# Designing a nanobody against an N-acetyltransferase

The target is an N-acetyltransferase from Acidimicrobiales.

Target sequence: MDVDIDLRSWPDGGRYRLLVDGEEVGELDYDERDGRRVLAHTGVHRSHRGHGLAARLVRRALDDARRDEVRVVPVCWYVVAYLDEHPEDRDLVHRPESGG

Starting nanobody, numbered sequentially along the chain: QVQLVESGGGLVQAGGSLRLSCAASGRTSSIITMAWFRQAPGKEREFVAAVLFGRYESYADSVKGRFTISRDNAKNTVFLQMNSLKPEDTAVYYCAAATTWYSYYKPEGLNYWGQGTQVTVSS

Predicted complex (target, then binder):
């Protein structure tokens, strides 16, 4: 089983594509908004669920955000669930303005 | 110490629209998340939509493209515009709020709840 993730990007967002043996079986979509990456959608095709593949998409997106020094907004429930289990990555999440 | 009051529910024909409102009062300055959940008879309460940090919208797949959540910047009020309603949308709709973004898609992640407003969609 050959698992790969590639990124297709455009000016206001992008899609991480999850590939298993060359077939796209999942994706993570984000928008570039307010200088942040809004992690809007994560999905894995039903036949490939339960193998930790969605977590690999999230891991890659968070690693890229840290490398690029960009904060994220975890709109997608799967990203929130991932961060519930990985508190070490929560520093990447957008913080409200001070005083709030 | 935060009170949430929903309004705008009612009976509507399939294909119709309703707009729900949720007014927050009390110590609202620490609220990070405001959300809508719904509960149909015999089912668990499920996530519908949320606004994070006052500006980032999130939707359940079942309502994406038909429902729009929005916020009144001058008040601590959120709205749920529900278009193209289906009988499957029939439920009690609850407003909820939290001081974090953690687990906002689950009822356990919300600190404050309203009383609920009934939405009934007839075929």
């Amino acid at each position: 089983m050959d698992v790969d993730i590639d990124l297709r990007s455009w000016p206001d967002g992008g899609r991480y594509r999850l590939l298993v043996d060359g077939e796209e079986v999942g994706e993570l979509d984000y928008d570039e908004r307010d200088g942040r990456r809004v992690l809007a959608h994560t999905g894995v095709h039903r036949s490939h669920r339960g193998h930790g593949l969605a977590a690999r998409l999230v891991r890659r997106a968070l690693d890229d955000a840290r490398r690029d020094e960009v904060r994220v907004v975890p709109v997608c429930w799967y990203v929130v669930a991932y961060l519930d289990e990985h508190p070490e990555d929560r520093d990447l999440v957008h913080r409200p303005e001070s005083g709030g | 110490q935060v009170q949430l009051v929903e309004s705008g529910g009612g009976l509507v024909q399939a294909g119709g629209s309703l707009r729900l409102s949720c007014a927050a009062s009390g110590r609202t300055s620490s609220i990070i998340t405001m959300a809508w959940f719904r509960q149909a008879p015999g089912k668990e309460r499920e996530f519908v939509a949320a606004v994070l940090f006052g500006r980032y919208e999130s939707y359940a797949d079942s309502v994406k493209g038909r429902f729009t959540i929005s916020r009144d910047n001058a008040k601590n009020t959120v709205f749920l515009q529900m278009n193209s309603l289906k009988p499957e949308d029939t439920a009690v709709y609850y407003c909820a709020a939290a001081t974090t973004w953690y687990s906002y898609y689950k009822p356990e992640g919300l600190n404050y709840w309203g009383q609920g407003t009934q939405v009934t969609v007839s075929s």

All structures and binding effects here are computed, not measured.

## Nonpolar side chains in CDR3 and CDR2

Problem: What does W101I, in the binder's CDR3, do to the starting design?

Solution: Predicted binding is improved, and this mutant becomes the working design. Trp101 lay against the target's Pro74, Val80, Leu83, Arg90 and Val93, whereas isoleucine keeps only Pro74. However, binder Tyr102 now reaches target Leu83, and both Tyr105 and the Ser103 backbone gain hydrogen bonds to target Asp84. The smaller side chain may let the rest of the loop settle closer.

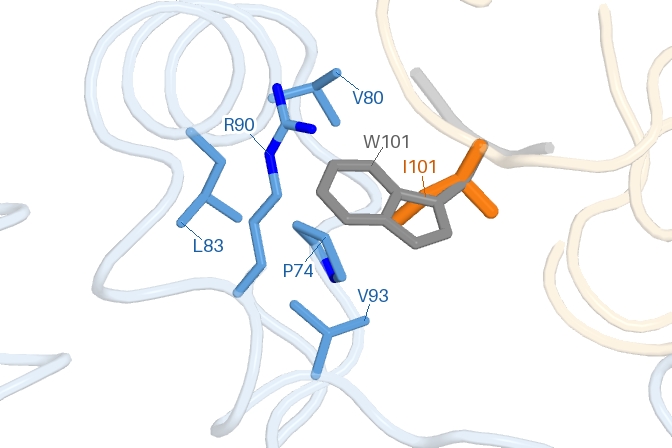
W101I beside target Pro74, Val80, Leu83, Arg90 and Val93, with the old side chain gray, the new one orange and target residues blue. Throughout, dashed lines are the polar contacts of just the one model drawn; only those that persist from model to model count as bonds in the text.

Problem: How does F53M, in CDR2, compare with the working design?

Solution: The modelled interface improves, so the substitution is carried forward. Phe53 touched the target's Val73, Val93, His94 and Pro96, while methionine holds His94 and Pro96. Binder Tyr56 trades a hydrogen bond to target Asp34 for contact with Val75, and binder Tyr104 now packs against target Trp77 and hydrogen-bonds to its backbone. A flexible nonpolar chain perhaps leaves these tyrosines freer to fit.

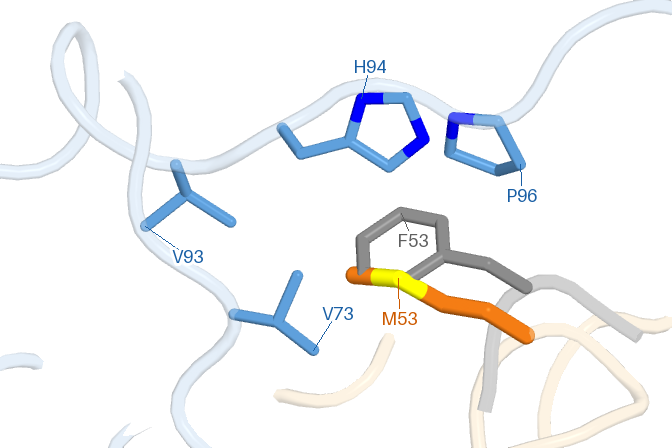
F53M with target Val73, Val93, His94 and Pro96.

## CDR2 beside the target's strands

Problem: What follows from exchanging one positive side chain for another with R55K?

Solution: Predicted binding is essentially unchanged, and the working design keeps Arg55. Lysine preserves the salt bridge to target Asp34 and avoids arginine's close approach to the like-charged target Arg33, but that relief brings no evident gain.

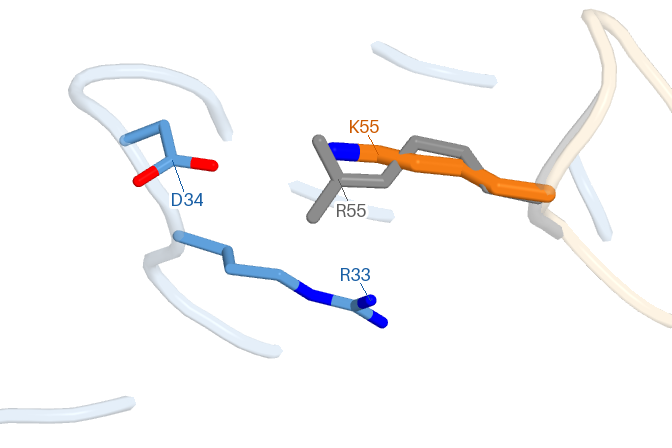
R55K with target Arg33 and Asp34.

Problem: What is the effect of Y56K at the next position?

Solution: The predicted effect is strongly negative, and the mutant is dropped. Tyr56 rests on the target's Arg33, Val38, Val73 and Val75, but with lysine the binder cannot be placed reliably. Losing a broad ring over these valines is a likely cause, and a positive charge near Arg33 may add to it.

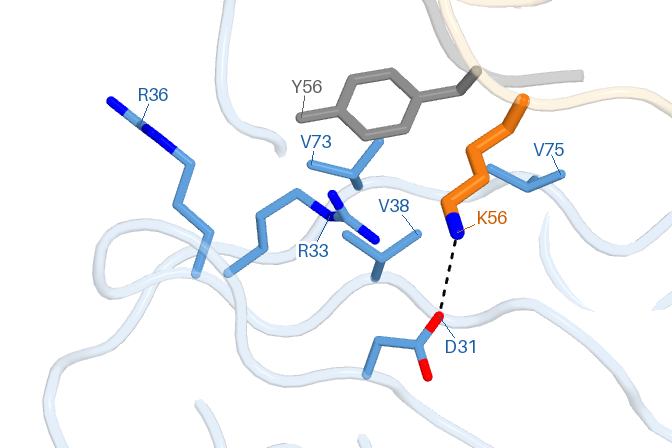
Y56K with target Asp31, Arg33, Arg36, Val38, Val73 and Val75.

## Aromatic and aliphatic positions across both loops

Problem: How does the binder respond to Y104L in CDR3?

Solution: The modelled interface deteriorates sharply, so Tyr104 stays. It packs against target Trp77 and Val80 and hydrogen-bonds to the backbone of Val75 and Trp77. The leucine mutant yields no dependable complex, probably because leucine offers neither the ring nor the hydroxyl.

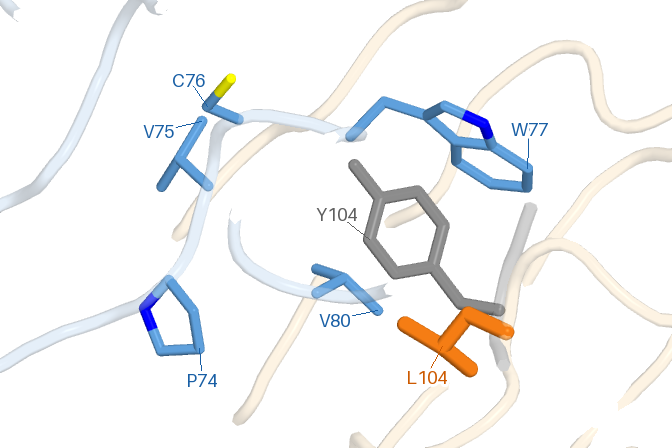
Y104L with target Pro74, Val75, Cys76, Trp77 and Val80.

Problem: What happens with Y105Q, one residue further along?

Solution: This substitution is predicted to impair binding severely and is not kept. Tyr105 covers Trp77, Val80 and Ala81 on a target helix and hydrogen-bonds to Asp84. Glutamine can form hydrogen bonds but has little nonpolar surface, which may be why no convincing binding mode emerges.

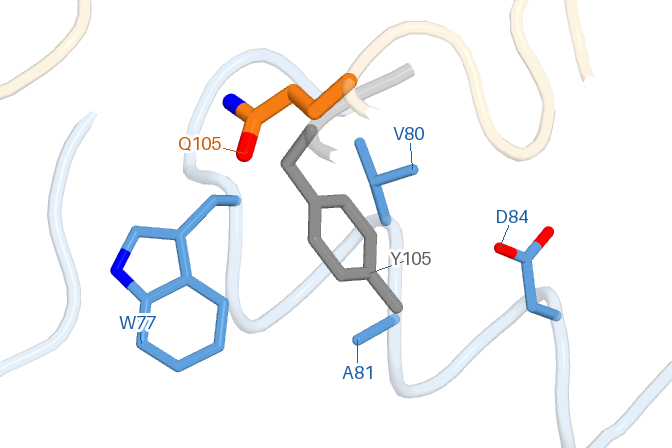
Y105Q with target Trp77, Val80, Ala81 and Asp84.

Problem: Back in CDR2, what does Y56A do?

Solution: Predicted binding is greatly reduced, and Tyr56 remains. Alanine is too short to replace the ring against target Arg33, Val38, Val73 and Val75, and the binder's position becomes uncertain. Since alanine is neutral, lost packing is the simplest explanation shared with Y56K.

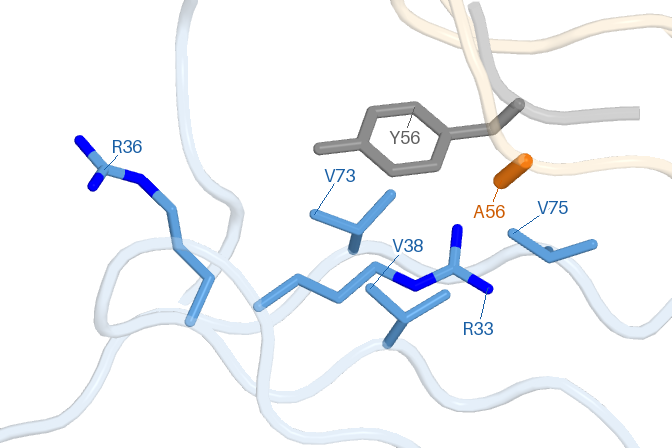
Y56A with target Arg33, Arg36, Val38, Val73 and Val75.

Problem: How does I101M fare in CDR3?

Solution: The predicted effect is heavily negative, so isoleucine is retained. Ile101 contacts only target Pro74, yet the methionine mutant has no trustworthy modelled arrangement. That contact hardly explains so large a loss. Possibly the loop needs a less flexible side chain here.

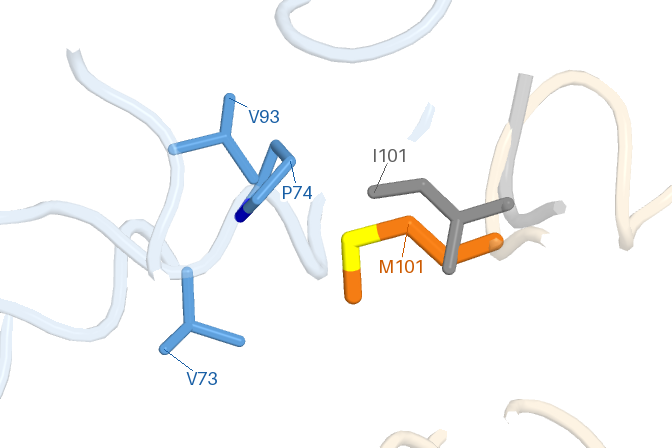
I101M with target Val73, Pro74 and Val93.

Problem: What comes of enlarging a CDR2 side chain with L52F?

Solution: The modelled interface deteriorates markedly, and the mutant is set aside. Leu52 only grazes target Pro74 and Val75. Phenylalanine packs against Val75, and binder Ser58 gains a hydrogen bond to that residue's backbone. However, binder Tyr56 loses contact with target Arg33, and Tyr104 loses its bond to the Trp77 backbone. The extra bulk seems to displace more valuable contacts.

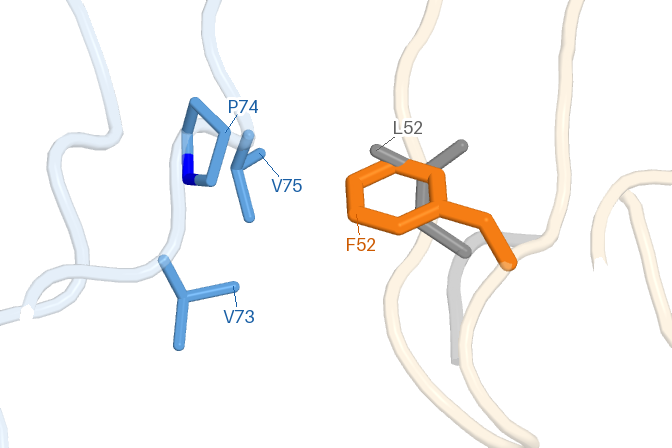
L52F with target Val73, Pro74 and Val75.

Problem: What does removing a hydroxyl with Y105F do in CDR3?

Solution: Predicted binding is much reduced, so tyrosine stays. Phenylalanine still meets target Trp77 and Val80 but gives up Ala81 and the hydrogen bond to Asp84. Bonds from the binder's Ser103 backbone to Asp84 and from Tyr104 to the Trp77 backbone also vanish. Together with Y105Q, this suggests that the position needs both ring and hydroxyl.

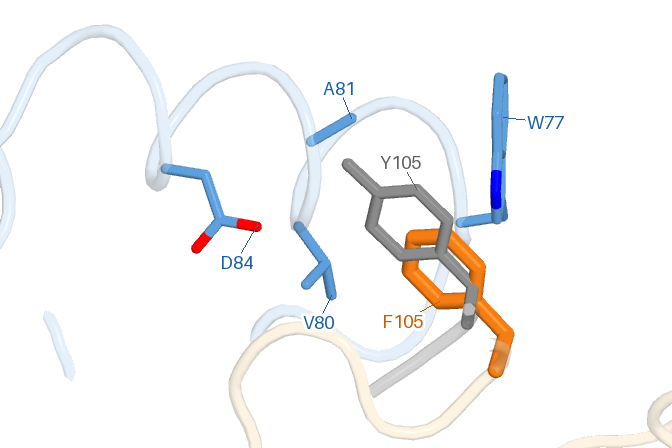
Y105F with target Trp77, Val80, Ala81 and Asp84.

## The far end of CDR2

Problem: What is the result of removing a negative charge with E57M?

Solution: The predicted effect is positive, and this mutant becomes the working design. Glu57 formed a salt bridge with target Arg33 in the starting design, but by now it merely brushes Val75, as does methionine. The contacts do not explain the gain.

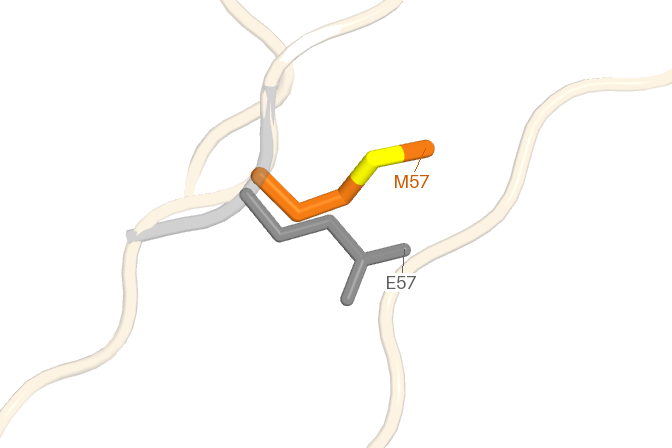
E57M, with no target residue close enough to be drawn.

Problem: How does the neighbouring substitution S58V perform?

Solution: It is predicted to impair binding greatly and is discarded. In the working design, Ser58 hydrogen-bonds to the backbone of target Val75. Valine replaces that bond with packing, so it may both leave a backbone group unpaired and crowd the site.

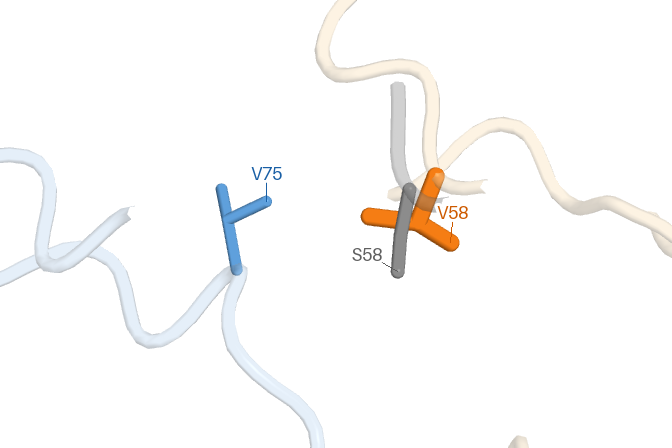
S58V with target Val75.

Problem: What about a polar replacement there, S58N?

Solution: The modelled interface deteriorates substantially, and serine is kept. Asparagine preserves the bond to the target's Val75 backbone and adds packing, but binder Tyr104 loses its bond to the Trp77 backbone. Both replacements are larger than serine, which suggests that space is tight.

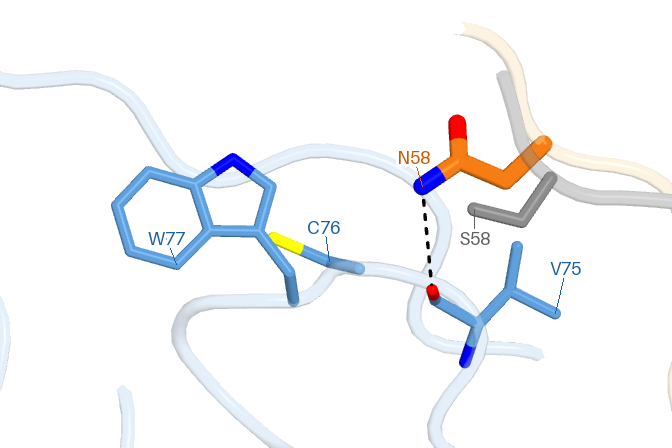
S58N with target Val75, Cys76 and Trp77.

## Near the target's aspartates

Problem: What does Y105E do in CDR3?

Solution: The predicted effect is strongly negative, leaving the working design as it is. Tyrosine's contacts with target Trp77, Val80, Ala81 and Asp84 give way to a complex too uncertain to interpret. Glutamate lacks the ring and hydroxyl, and would probably repel Asp84 as well.

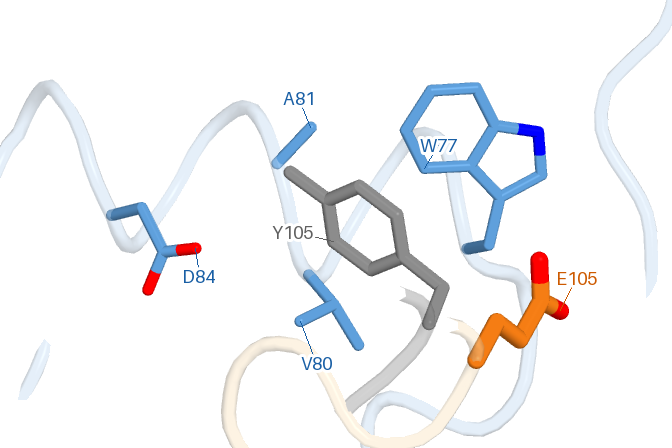
Y105E with target Trp77, Val80, Ala81 and Asp84.

Problem: How does the uncharged substitution R55I affect CDR2?

Solution: Predicted binding is about the same, and Arg55 stays. Arginine pairs with target Asp34 but sits close to the positive Arg33 and Arg36, while isoleucine makes no lasting contact. Attraction and repulsion may roughly cancel, although the similar result with lysine suggests that this position simply matters little.

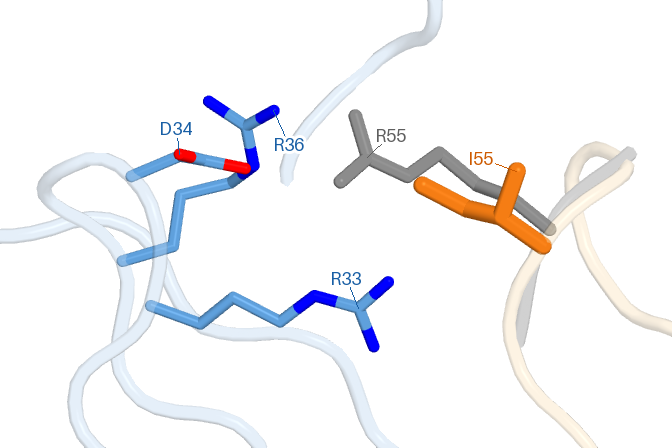
R55I with target Arg33, Asp34 and Arg36.

Problem: What follows from S103N in CDR3?

Solution: Predicted binding is reduced, so the substitution is not adopted. Ser103 hydrogen-bonds to target Asp84 through both backbone and side chain, whereas asparagine keeps only the backbone bond. Binder Tyr56 also loses target Arg33, and Tyr102 loses Leu83. The short hydroxyl appears better placed for the carboxylate.

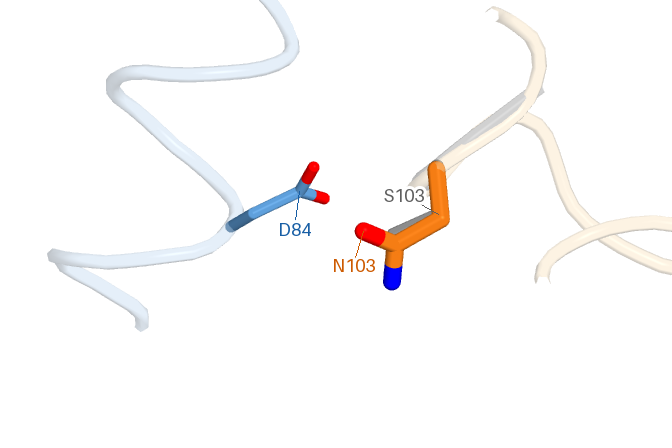
S103N with target Asp84.

Problem: How does Y105Q behave now that the working design carries Met57?

Solution: Predicted binding is again sharply reduced, and Tyr105 remains. Without the tyrosine that meets target Trp77, Val80, Ala81 and Asp84, the binder finds no reliable placement. The change in CDR2 evidently does not compensate.

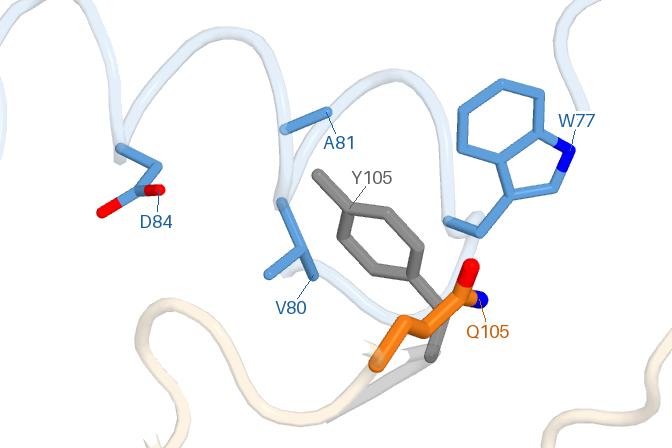
Y105Q with target Trp77, Val80, Ala81 and Asp84.

## The whole interface

The best design combines W101I, F53M and E57M. Its predicted binding is greatly improved over the start, and its interface is modelled with confidence.

Final sequence: QVQLVESGGGLVQAGGSLRLSCAASGRTSSIITMAWFRQAPGKEREFVAAVLMGRYMSYADSVKGRFTISRDNAKNTVFLQMNSLKPEDTAVYYCAAATTIYSYYKPEGLNYWGQGTQVTVSS

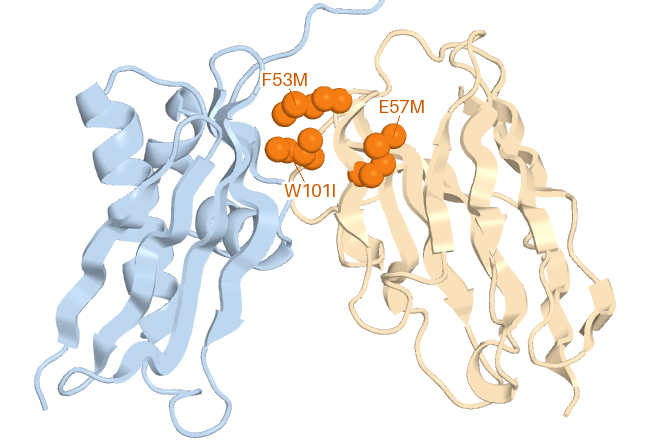
The whole final complex, with the target pale blue, the binder pale orange and side chains that differ from the start as orange spheres.

The predictions favor tyrosines at binder positions 56, 104 and 105. Tyr56 covers the target's Arg33, Val38, Val73 and Val75. Tyr104 and Tyr105 pack on the helix at Trp77 and Val80, with the former bonding to the target backbone and the latter to Asp84. Small hydroxyl side chains are favored at 58, facing the target's Val75 backbone, and at 103, facing Asp84.

Around this core, the models prefer moderate nonpolar side chains: leucine at 52, methionine at 53 and 57, and isoleucine at 101. Position 55 tolerates arginine, lysine or isoleucine. The predictions argue against replacing these tyrosines, even with phenylalanine at 105, against methionine at 101, and against added bulk at 52, 58 or 103, where a larger residue can cost contacts elsewhere.